Student: How does a binder grip a site where much of the hydrogen bonding on offer comes from backbone, with greasy patches and charged groups close by?

Tutor: It has to place polar partners precisely while covering the nonpolar surface. That is the problem posed by this site on the bacterial nitrogen fixation protein NifU. Every structure and outcome we discuss is computed by a model, not measured in an assay.

Student: The target sequence is: METVSATDTKENVRAMLSESGYSDTAIDYYIKQPNMGSLADANQISELTGQCGDTMKVYLKMTDNIIEDAKIQVLGCPGAISAAMVAMEMIKGMTIKEARKITDRDIFRRLVEIPDQKQHCIRLAVKTMNKAFDEISPL

The starting design, a 92-residue minibinder, is: MSLFEEFFSRFRSRRLSRSFRKLYRSGGGSRDYLKLLAEFFGMSADEFRSLLEDFMRKNPNKSVNISDPEEVAFMIALQDPELYEEIRRRRR

Backbone model:
């Protein structure tokens, strides 16, 4: 019995996501998932489930209001995973004050393109990280 | 044949295959995928969500792409082989 190689599977995933309206940039974030996971030394952990049913669980290592490290686990679609990867990438090294200024549009710009019906995934990523910020430093 | 058609045809479920394909093309949310996959795995949507959340808790470097039934089936087979085999038995 022959097995499909990991490379062949990734090419099939790319083709399917491209046909659905994802940019190559967004697909790369989905495939590579550079900020996926938990942090063992996280001192802030927050979770949010959106109306669509997607769940994001963010793990932050905070030092004096600076986001030293950030990772996230996602139960959701490729759009949610890609948006979460971008959000974590953007906030590393920022203060909470700086990170609160990140908008849906900022994340979308980094993704270049995702299907219109998946734009709410970006909103969920922003809401999830802001929930974490509110728990650390209420406005 | 698409990946979704191959997966569901292996388990002789043309209705689920059509439903999953329609959901995927429309860009459906995780709530819809959970219902469809829970039906396939023979459990409630709440039970199935709990199973996936437990998987993520036990696998700290993993997320779950709920829109990929092969990936979900593989995760279940690794985490709960008896449940996976029970599902295979029912679908024969």
């Amino acid at each position: 019995m022959e097995t499909v190689s990991a490379t062949d599977t990734k090419e099939n995933v790319r083709a399917m996501l491209s046909e659905s309206g994802y940019s190559d940039t967004a697909i790369d974030y989905y495939i590579k998932q550079p900020n996926m996971g938990s942090l063992a030394d996280a001192n802030q952990i927050s979770e949010l489930t959106g109306q669509c049913g997607d769940t994001m669980k963010v793990y932050l290592k905070m030092t004096d209001n600076i986001i030293e490290d950030a990772k996230i686990q996602v139960l959701g679609c490729p759009g949610a995973i890609s948006a979460a990867m971008v959000a974590m990438e953007m906030i590393k090294g920022m203060t909470i004050k700086e990170a609160r200024k990140i908008t849906d549009r900022d994340i979308f710009r980094r993704l270049v393109e995702i299907p219109d019906q998946k734009q709410h995934c970006i909103r969920l990523a922003v809401k999830t990280m802001n929930k974490a910020f509110d728990e650390i430093s209420p406005l | 044949m698409s990946l979704f058609e191959e997966f569901f045809s292996r388990f002789r479920s043309r209705r689920l295959s059509r439903s999953f394909r329609k959901l995927y093309r429309s860009g459906g949310g995780s709530r819809d995928y959970l219902k469809l996959l829970a039906e396939f795995f023979g459990m409630s949507a709440d039970e199935f969500r709990s199973l996936l959340e437990d998987f993520m808790r036990k696998n700290p470097n993993k997320s779950v792409n709920i829109s990929d039934p092969e990936e979900v089936a593989f995760m279940i087979a690794l985490q709960d082989p008896e449940l996976y085999e029970e599902i295979r038995r029912r679908r024969r």

How do they meet?

Tutor: The binder's first two helices rest against target Met16, and the start of its third meets the target's Gln51 to Asp54. Its fourth helix and the following loop run along target Gln73 to Gly76. Each variant is compared with the incumbent, the best design so far.

Student: What is the expected effect of R25Y+I66G on binding?

Tutor: It is expected to diminish binding. In the second helix, binder Arg25 only grazes target Gln117, whereas Tyr25 lies against Met16, Leu17 and Pro78. In the loop, Gly66 gives up isoleucine's packing on target Leu75 and Gly76 and its backbone bond to Gly76, bonding to Tyr30 instead. The binder shifts, and its Phe4 and Tyr24 leave Met16. Neither substitution can be blamed alone.

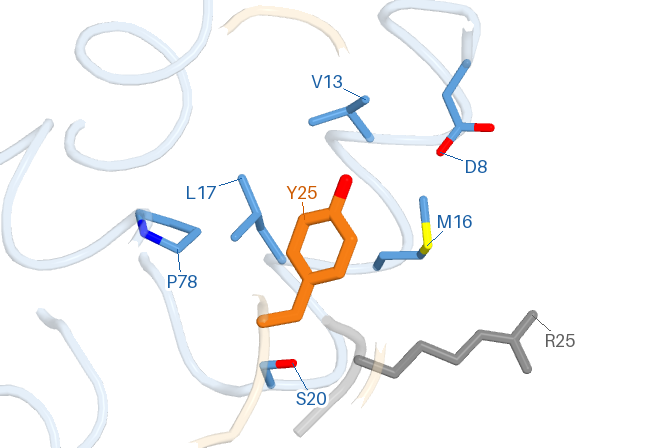
R25Y near target Met16, Leu17 and Pro78, with the old binder laid onto the new pose, the old side chain gray, the new one orange and target residues blue. Dashes in these pictures mark polar contacts in a single prediction; the text counts only contacts that most of the models share.

Student: If I introduce P60L, what happens to binding?

Tutor: Predicted binding decreases sharply. Binder Pro60, in the loop, makes a backbone hydrogen bond with target Ser38; with leucine, the model finds no reliable binding arrangement. Proline's ring restricts the backbone, so it may hold this loop in shape.

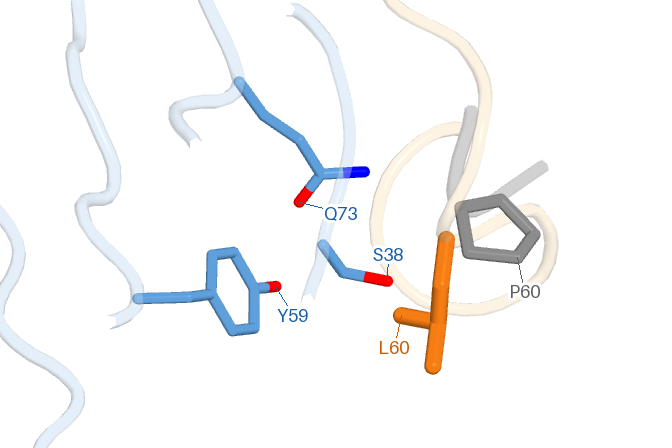
P60L beside target Ser38, Tyr59 and Gln73.

Student: Is K62N+N65H enhancing, neutral or detrimental?

Tutor: Strongly detrimental to predicted affinity. In the same binder loop, Lys62 bonds through its backbone to target Gln73, while Asn65 hydrogen-bonds to Tyr30 and nestles against it and Pro78. The variant has no dependable pose. Histidine may be too bulky there, but the substitutions are not separated.

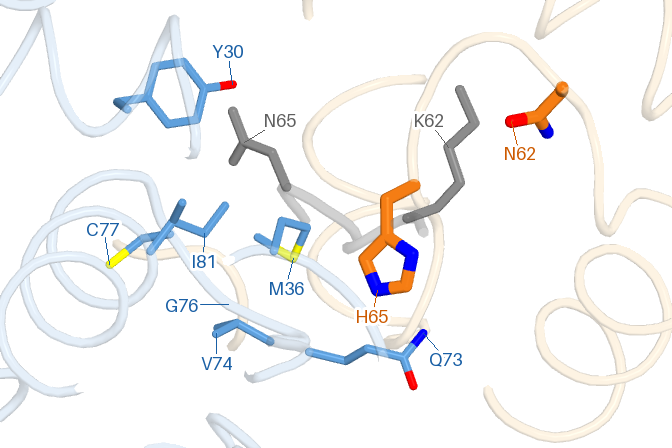
K62N+N65H laid onto the earlier pose, near target Tyr30, Gln73 and Val74.

Student: What should I expect from S30D?

Tutor: Expect much weaker binding. Binder Ser30, at the start of the third helix, shares a backbone bond with target Cys52, sits against Gly53 and Asp54, and hydrogen-bonds to Asp54. With aspartate, the model cannot place the binder confidently. A larger, negative side chain beside Asp54 plausibly brings both crowding and repulsion.

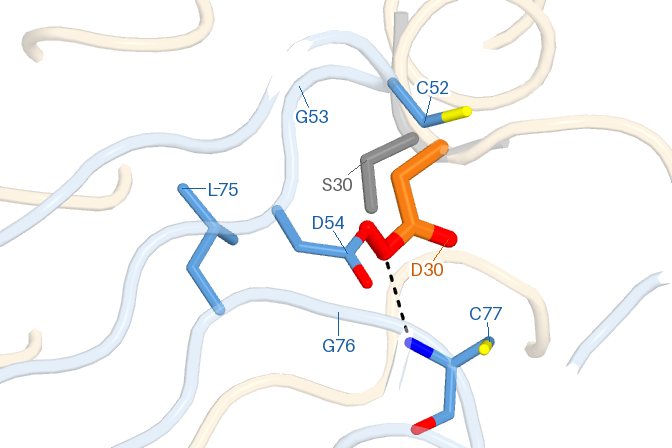
S30D beside target Cys52, Gly53 and Asp54.

Student: What happens with G29K+S67D?

Tutor: Predicted binding falls steeply, and the pose becomes uncertain. Both binder positions are in loops: Gly29 brushes target Cys52 and Lys118, and Ser67 brushes Gly76 and Pro78. Such faint contacts do not explain the loss, though replacing glycine could strain the turn.

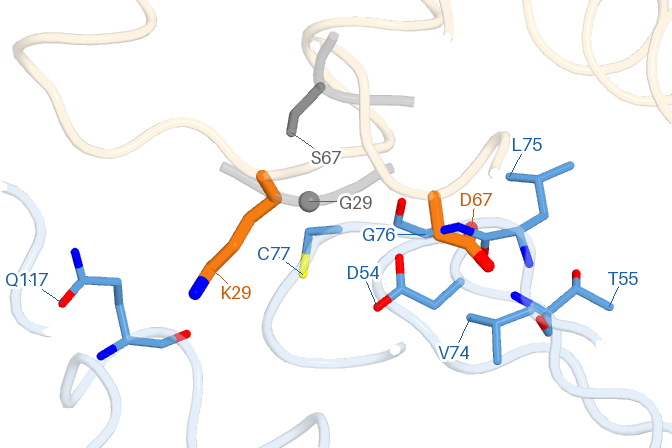
G29K+S67D laid onto the earlier pose, near target Asp54, Gly76 and Gln117.

Student: How would you classify N65S?

Tutor: As strongly detrimental in the prediction. Binder Ser65 still touches target Tyr30, but lacks asparagine's hydrogen bond to it and the contact with Pro78. Serine is probably too short to serve both neighbors.

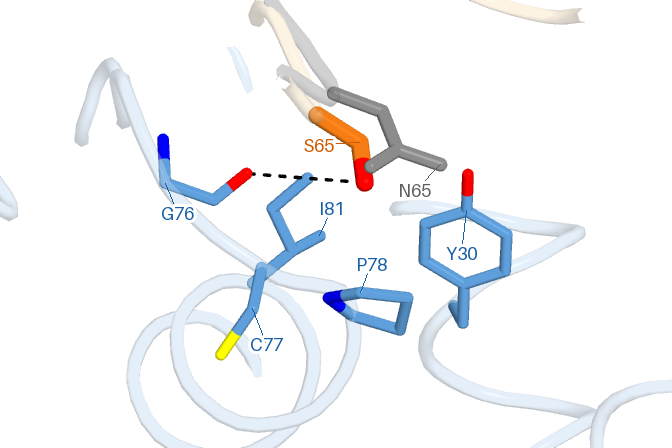
N65S beside target Tyr30 and Pro78.

Student: What is the expected effect of S30W?

Tutor: It is expected to diminish binding greatly. Serine's contacts with target Cys52, Gly53 and Asp54 give way to no credible pose. Where the backbones approach so closely, there is probably no room for an indole ring.

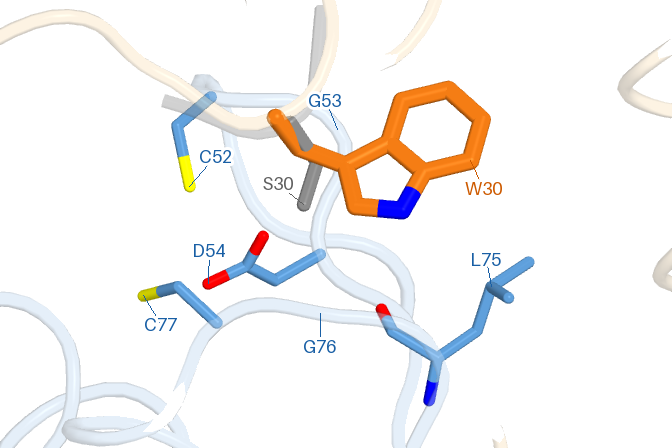
S30W beside target Cys52, Gly53 and Asp54.

Student: Suppose I introduce Y24R+S30N.

Tutor: Predicted binding decreases sharply, with no trustworthy placement. Binder Tyr24, in the second helix, normally covers target Met16, a nonpolar partner less suited to arginine. Asn30 is uncharged but larger than the serine that fits against target Asp54. Either could be responsible.

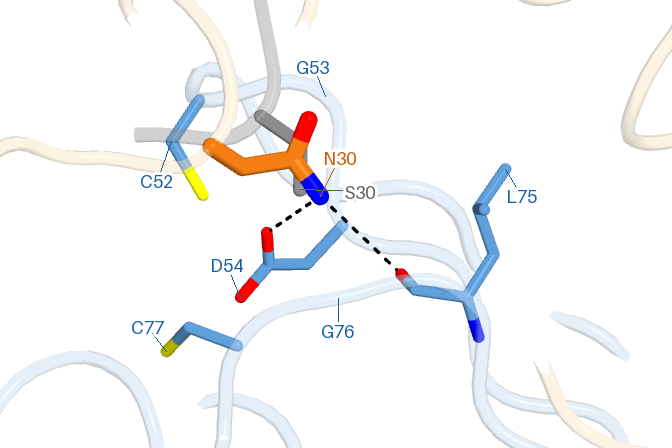
S30N beside target Cys52, Gly53 and Asp54.

Student: Is I66Y enhancing, neutral or detrimental?

Tutor: The prediction is strongly detrimental. Binder Ile66 lies against target Leu75 and Gly76, and with tyrosine no convincing complex forms. The ring may be too large to allow the backbone pairing with Gly76.

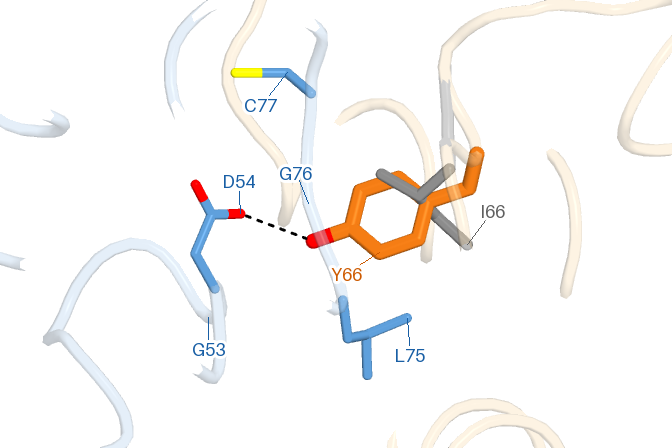
I66Y beside target Leu75 and Gly76.

Student: What effect should R31V+P60S have?

Tutor: Binding is expected to be far weaker, and the pose is unresolved. Binder Arg31, in the third helix, bonds to the backbones of target Gln51 and Cys52, and valine has no polar side chain to offer. Ser60 also removes the proline facing target Ser38, already costly to replace with leucine, so the valine's share is unknown.

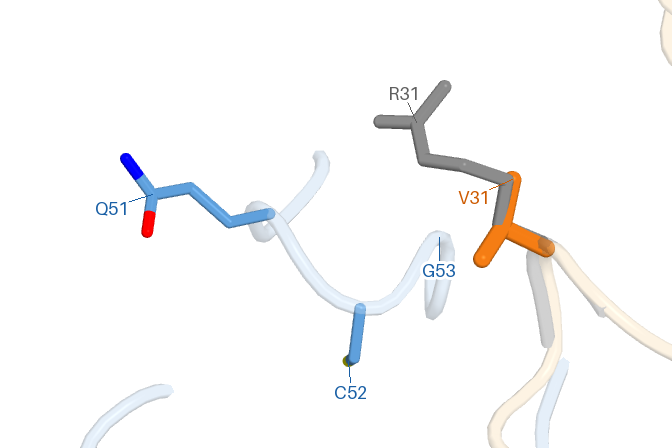
R31V beside target Gln51, Cys52 and Gly53.

Student: What happens to binding with R31W+S63Y?

Tutor: It drops steeply in the model, which settles on no firm pose. Besides replacing Arg31, this removes the binder loop's Ser63, which tucks against target Met36 and Val74 and bonds to the Val74 backbone. Aromatic rings may fit these polar positions poorly, though neither is tested alone.

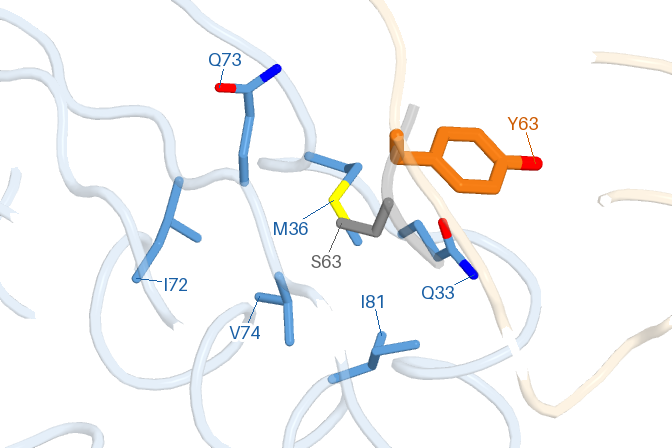
S63Y beside target Met36, Gln73 and Val74.

Student: How do you classify V64A?

Tutor: Strongly detrimental to computed affinity. Binder Val64 pairs its backbone with target Val74 and Gly76 and leans on Leu75; the alanine variant cannot be placed reliably. Alanine keeps the same backbone groups, so valine's nonpolar bulk and preference for extended chain probably matter.

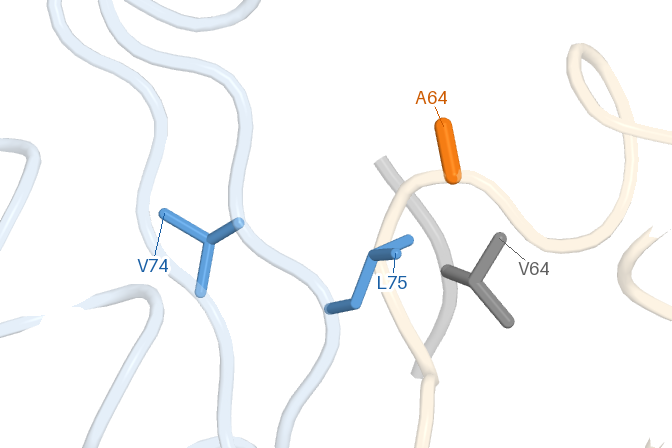
V64A beside target Val74 and Leu75.

Student: What is the expected effect of Y33L+N65D?

Tutor: It is expected to diminish binding. Binder position 33, in the third helix, has no lasting target contact either way. Asp65 keeps the hydrogen bond to target Tyr30 but trades Pro78 for Ile81, and binder Phe4 loses Met16. The cost could come from that trade or from an internal effect of Leu33.

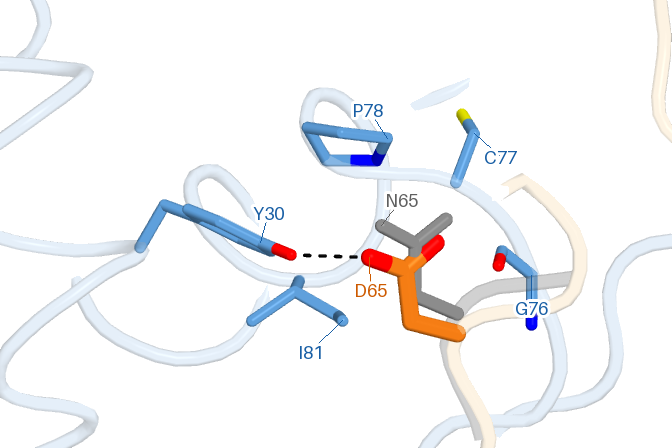
N65D beside target Tyr30, Pro78 and Ile81.

Student: If I introduce Y24W+R92Q, what happens?

Tutor: Predicted binding increases, and this becomes the incumbent. Where binder Tyr24 covers only target Met16, Trp24 also reaches Leu17, Ser20 and Pro78, and hydrogen-bonds to Ser20. An indole offers a broad nonpolar face plus an NH donor, which suits this patch. The binder's last residue makes no steady contact as arginine or glutamine, so tryptophan is the likelier cause, though it is not isolated.

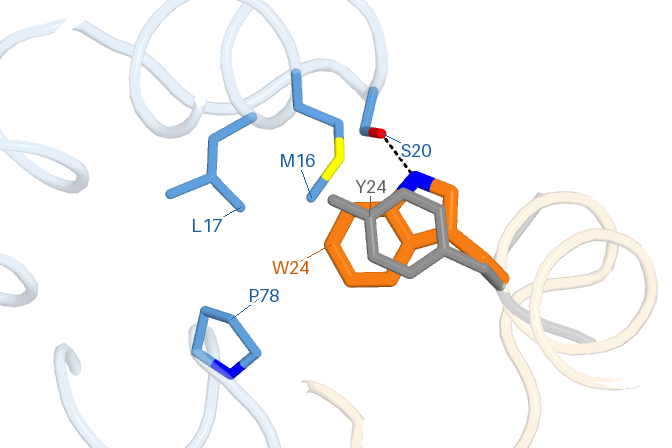
Y24W beside target Met16, Leu17, Ser20 and Pro78.

Student: Is G29S+N65S enhancing, neutral or detrimental?

Tutor: Strongly detrimental, by the prediction. Binder Ser29 presses on target Cys52, which glycine only skims. Ser65 holds the hydrogen bond to target Tyr30 this time, but again misses Pro78, and binder Trp24 loses its bond to Ser20. The Tyr30 bond alone seems insufficient, although Ser29 may share the blame.

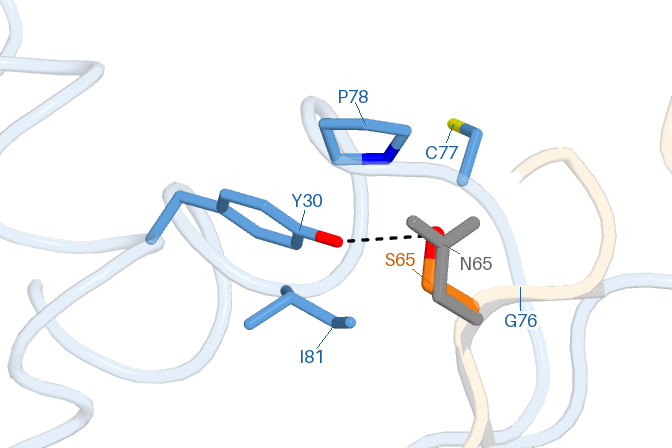
N65S beside target Tyr30, Pro78 and Ile81.

Student: What should I expect from I66V?

Tutor: It is expected to enhance binding, and it becomes the incumbent, carrying Y24W+R92Q forward. In the previous incumbent, binder Ile66 touches only target Gly76. Val66 keeps that contact and the backbone bond while regaining Leu75. Valine is branched like isoleucine but one carbon smaller, so it probably seats more snugly.

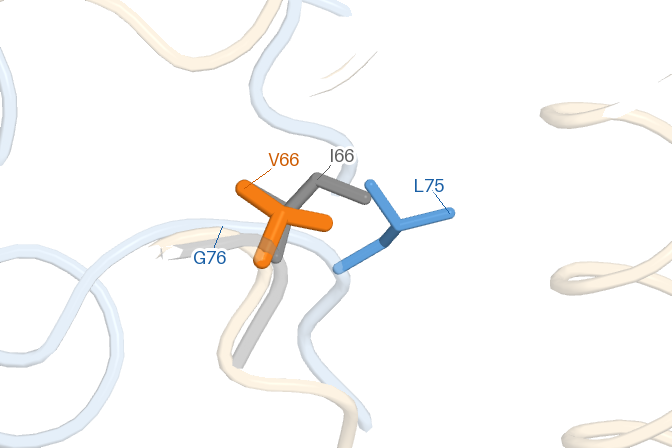
I66V beside target Leu75 and Gly76.

Student: What happens with G27L+S30T?

Tutor: Predicted binding decreases sharply. Binder loop position 27 stays marginal, grazing target Lys118 and no longer Gln117, and Thr30 reproduces serine's contacts. Yet binder Trp24 loses its bond to Ser20 and Val66 loses Leu75. Local contacts do not explain this; an extra methyl or a stiffer loop may displace the binder subtly.

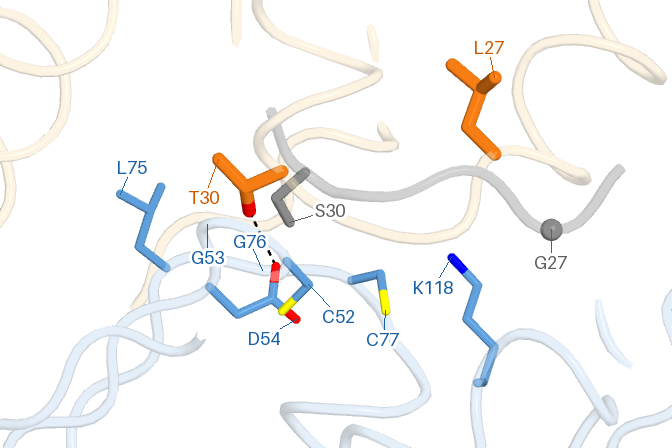
G27L+S30T near target Cys52, Asp54 and Lys118.

Student: How would you classify E53L+N65D?

Tutor: Neutral for predicted affinity, so the incumbent stays. In the fourth helix, binder Glu53 sits near the like-charged target Glu47. Leu53 removes that pairing and contacts target Thr55 and Leu75, while binder Arg49 gains a bond to target Thr49. Asp65 keeps both Tyr30 and Pro78 here. The substitutions may offset each other, or both may matter little.

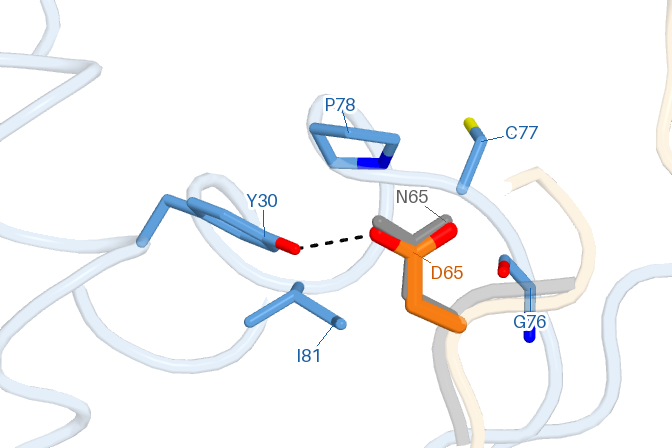
N65D beside target Tyr30, Gly76 and Pro78.

Student: Which design is best overall?

Tutor: The one carrying Y24W+I66V+R92Q, which has a confidently modelled interface and is predicted to bind far better than the start. Its sequence is: MSLFEEFFSRFRSRRLSRSFRKLWRSGGGSRDYLKLLAEFFGMSADEFRSLLEDFMRKNPNKSVNVSDPEEVAFMIALQDPELYEEIRRRRQ

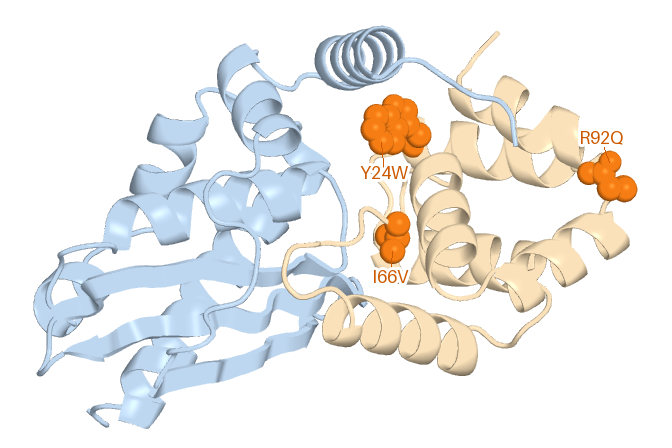
The whole final complex, with the target pale blue, the binder pale orange and the side chains that differ from the start as orange spheres.

Student: So what does this target want from a binder?

Tutor: The predictions favor a loop paired with the backbone of target Val74 and Gly76, with compact, branched valines at binder positions 64 and 66 against Leu75. They favor proline at 60 and a side chain at 65, such as asparagine, that reaches both target Tyr30 and Pro78. Binder position 30 suits a small serine beside target Asp54, and position 24 appears to suit tryptophan across Met16, Leu17 and Ser20.

Binder Arg31, Ser63 and the glycines at 27 and 29 look worth keeping, though they change only alongside other substitutions. The predictions argue against bulk or negative charge at 30, tyrosine at 66, shortening 64 or 65, and leucine at 60.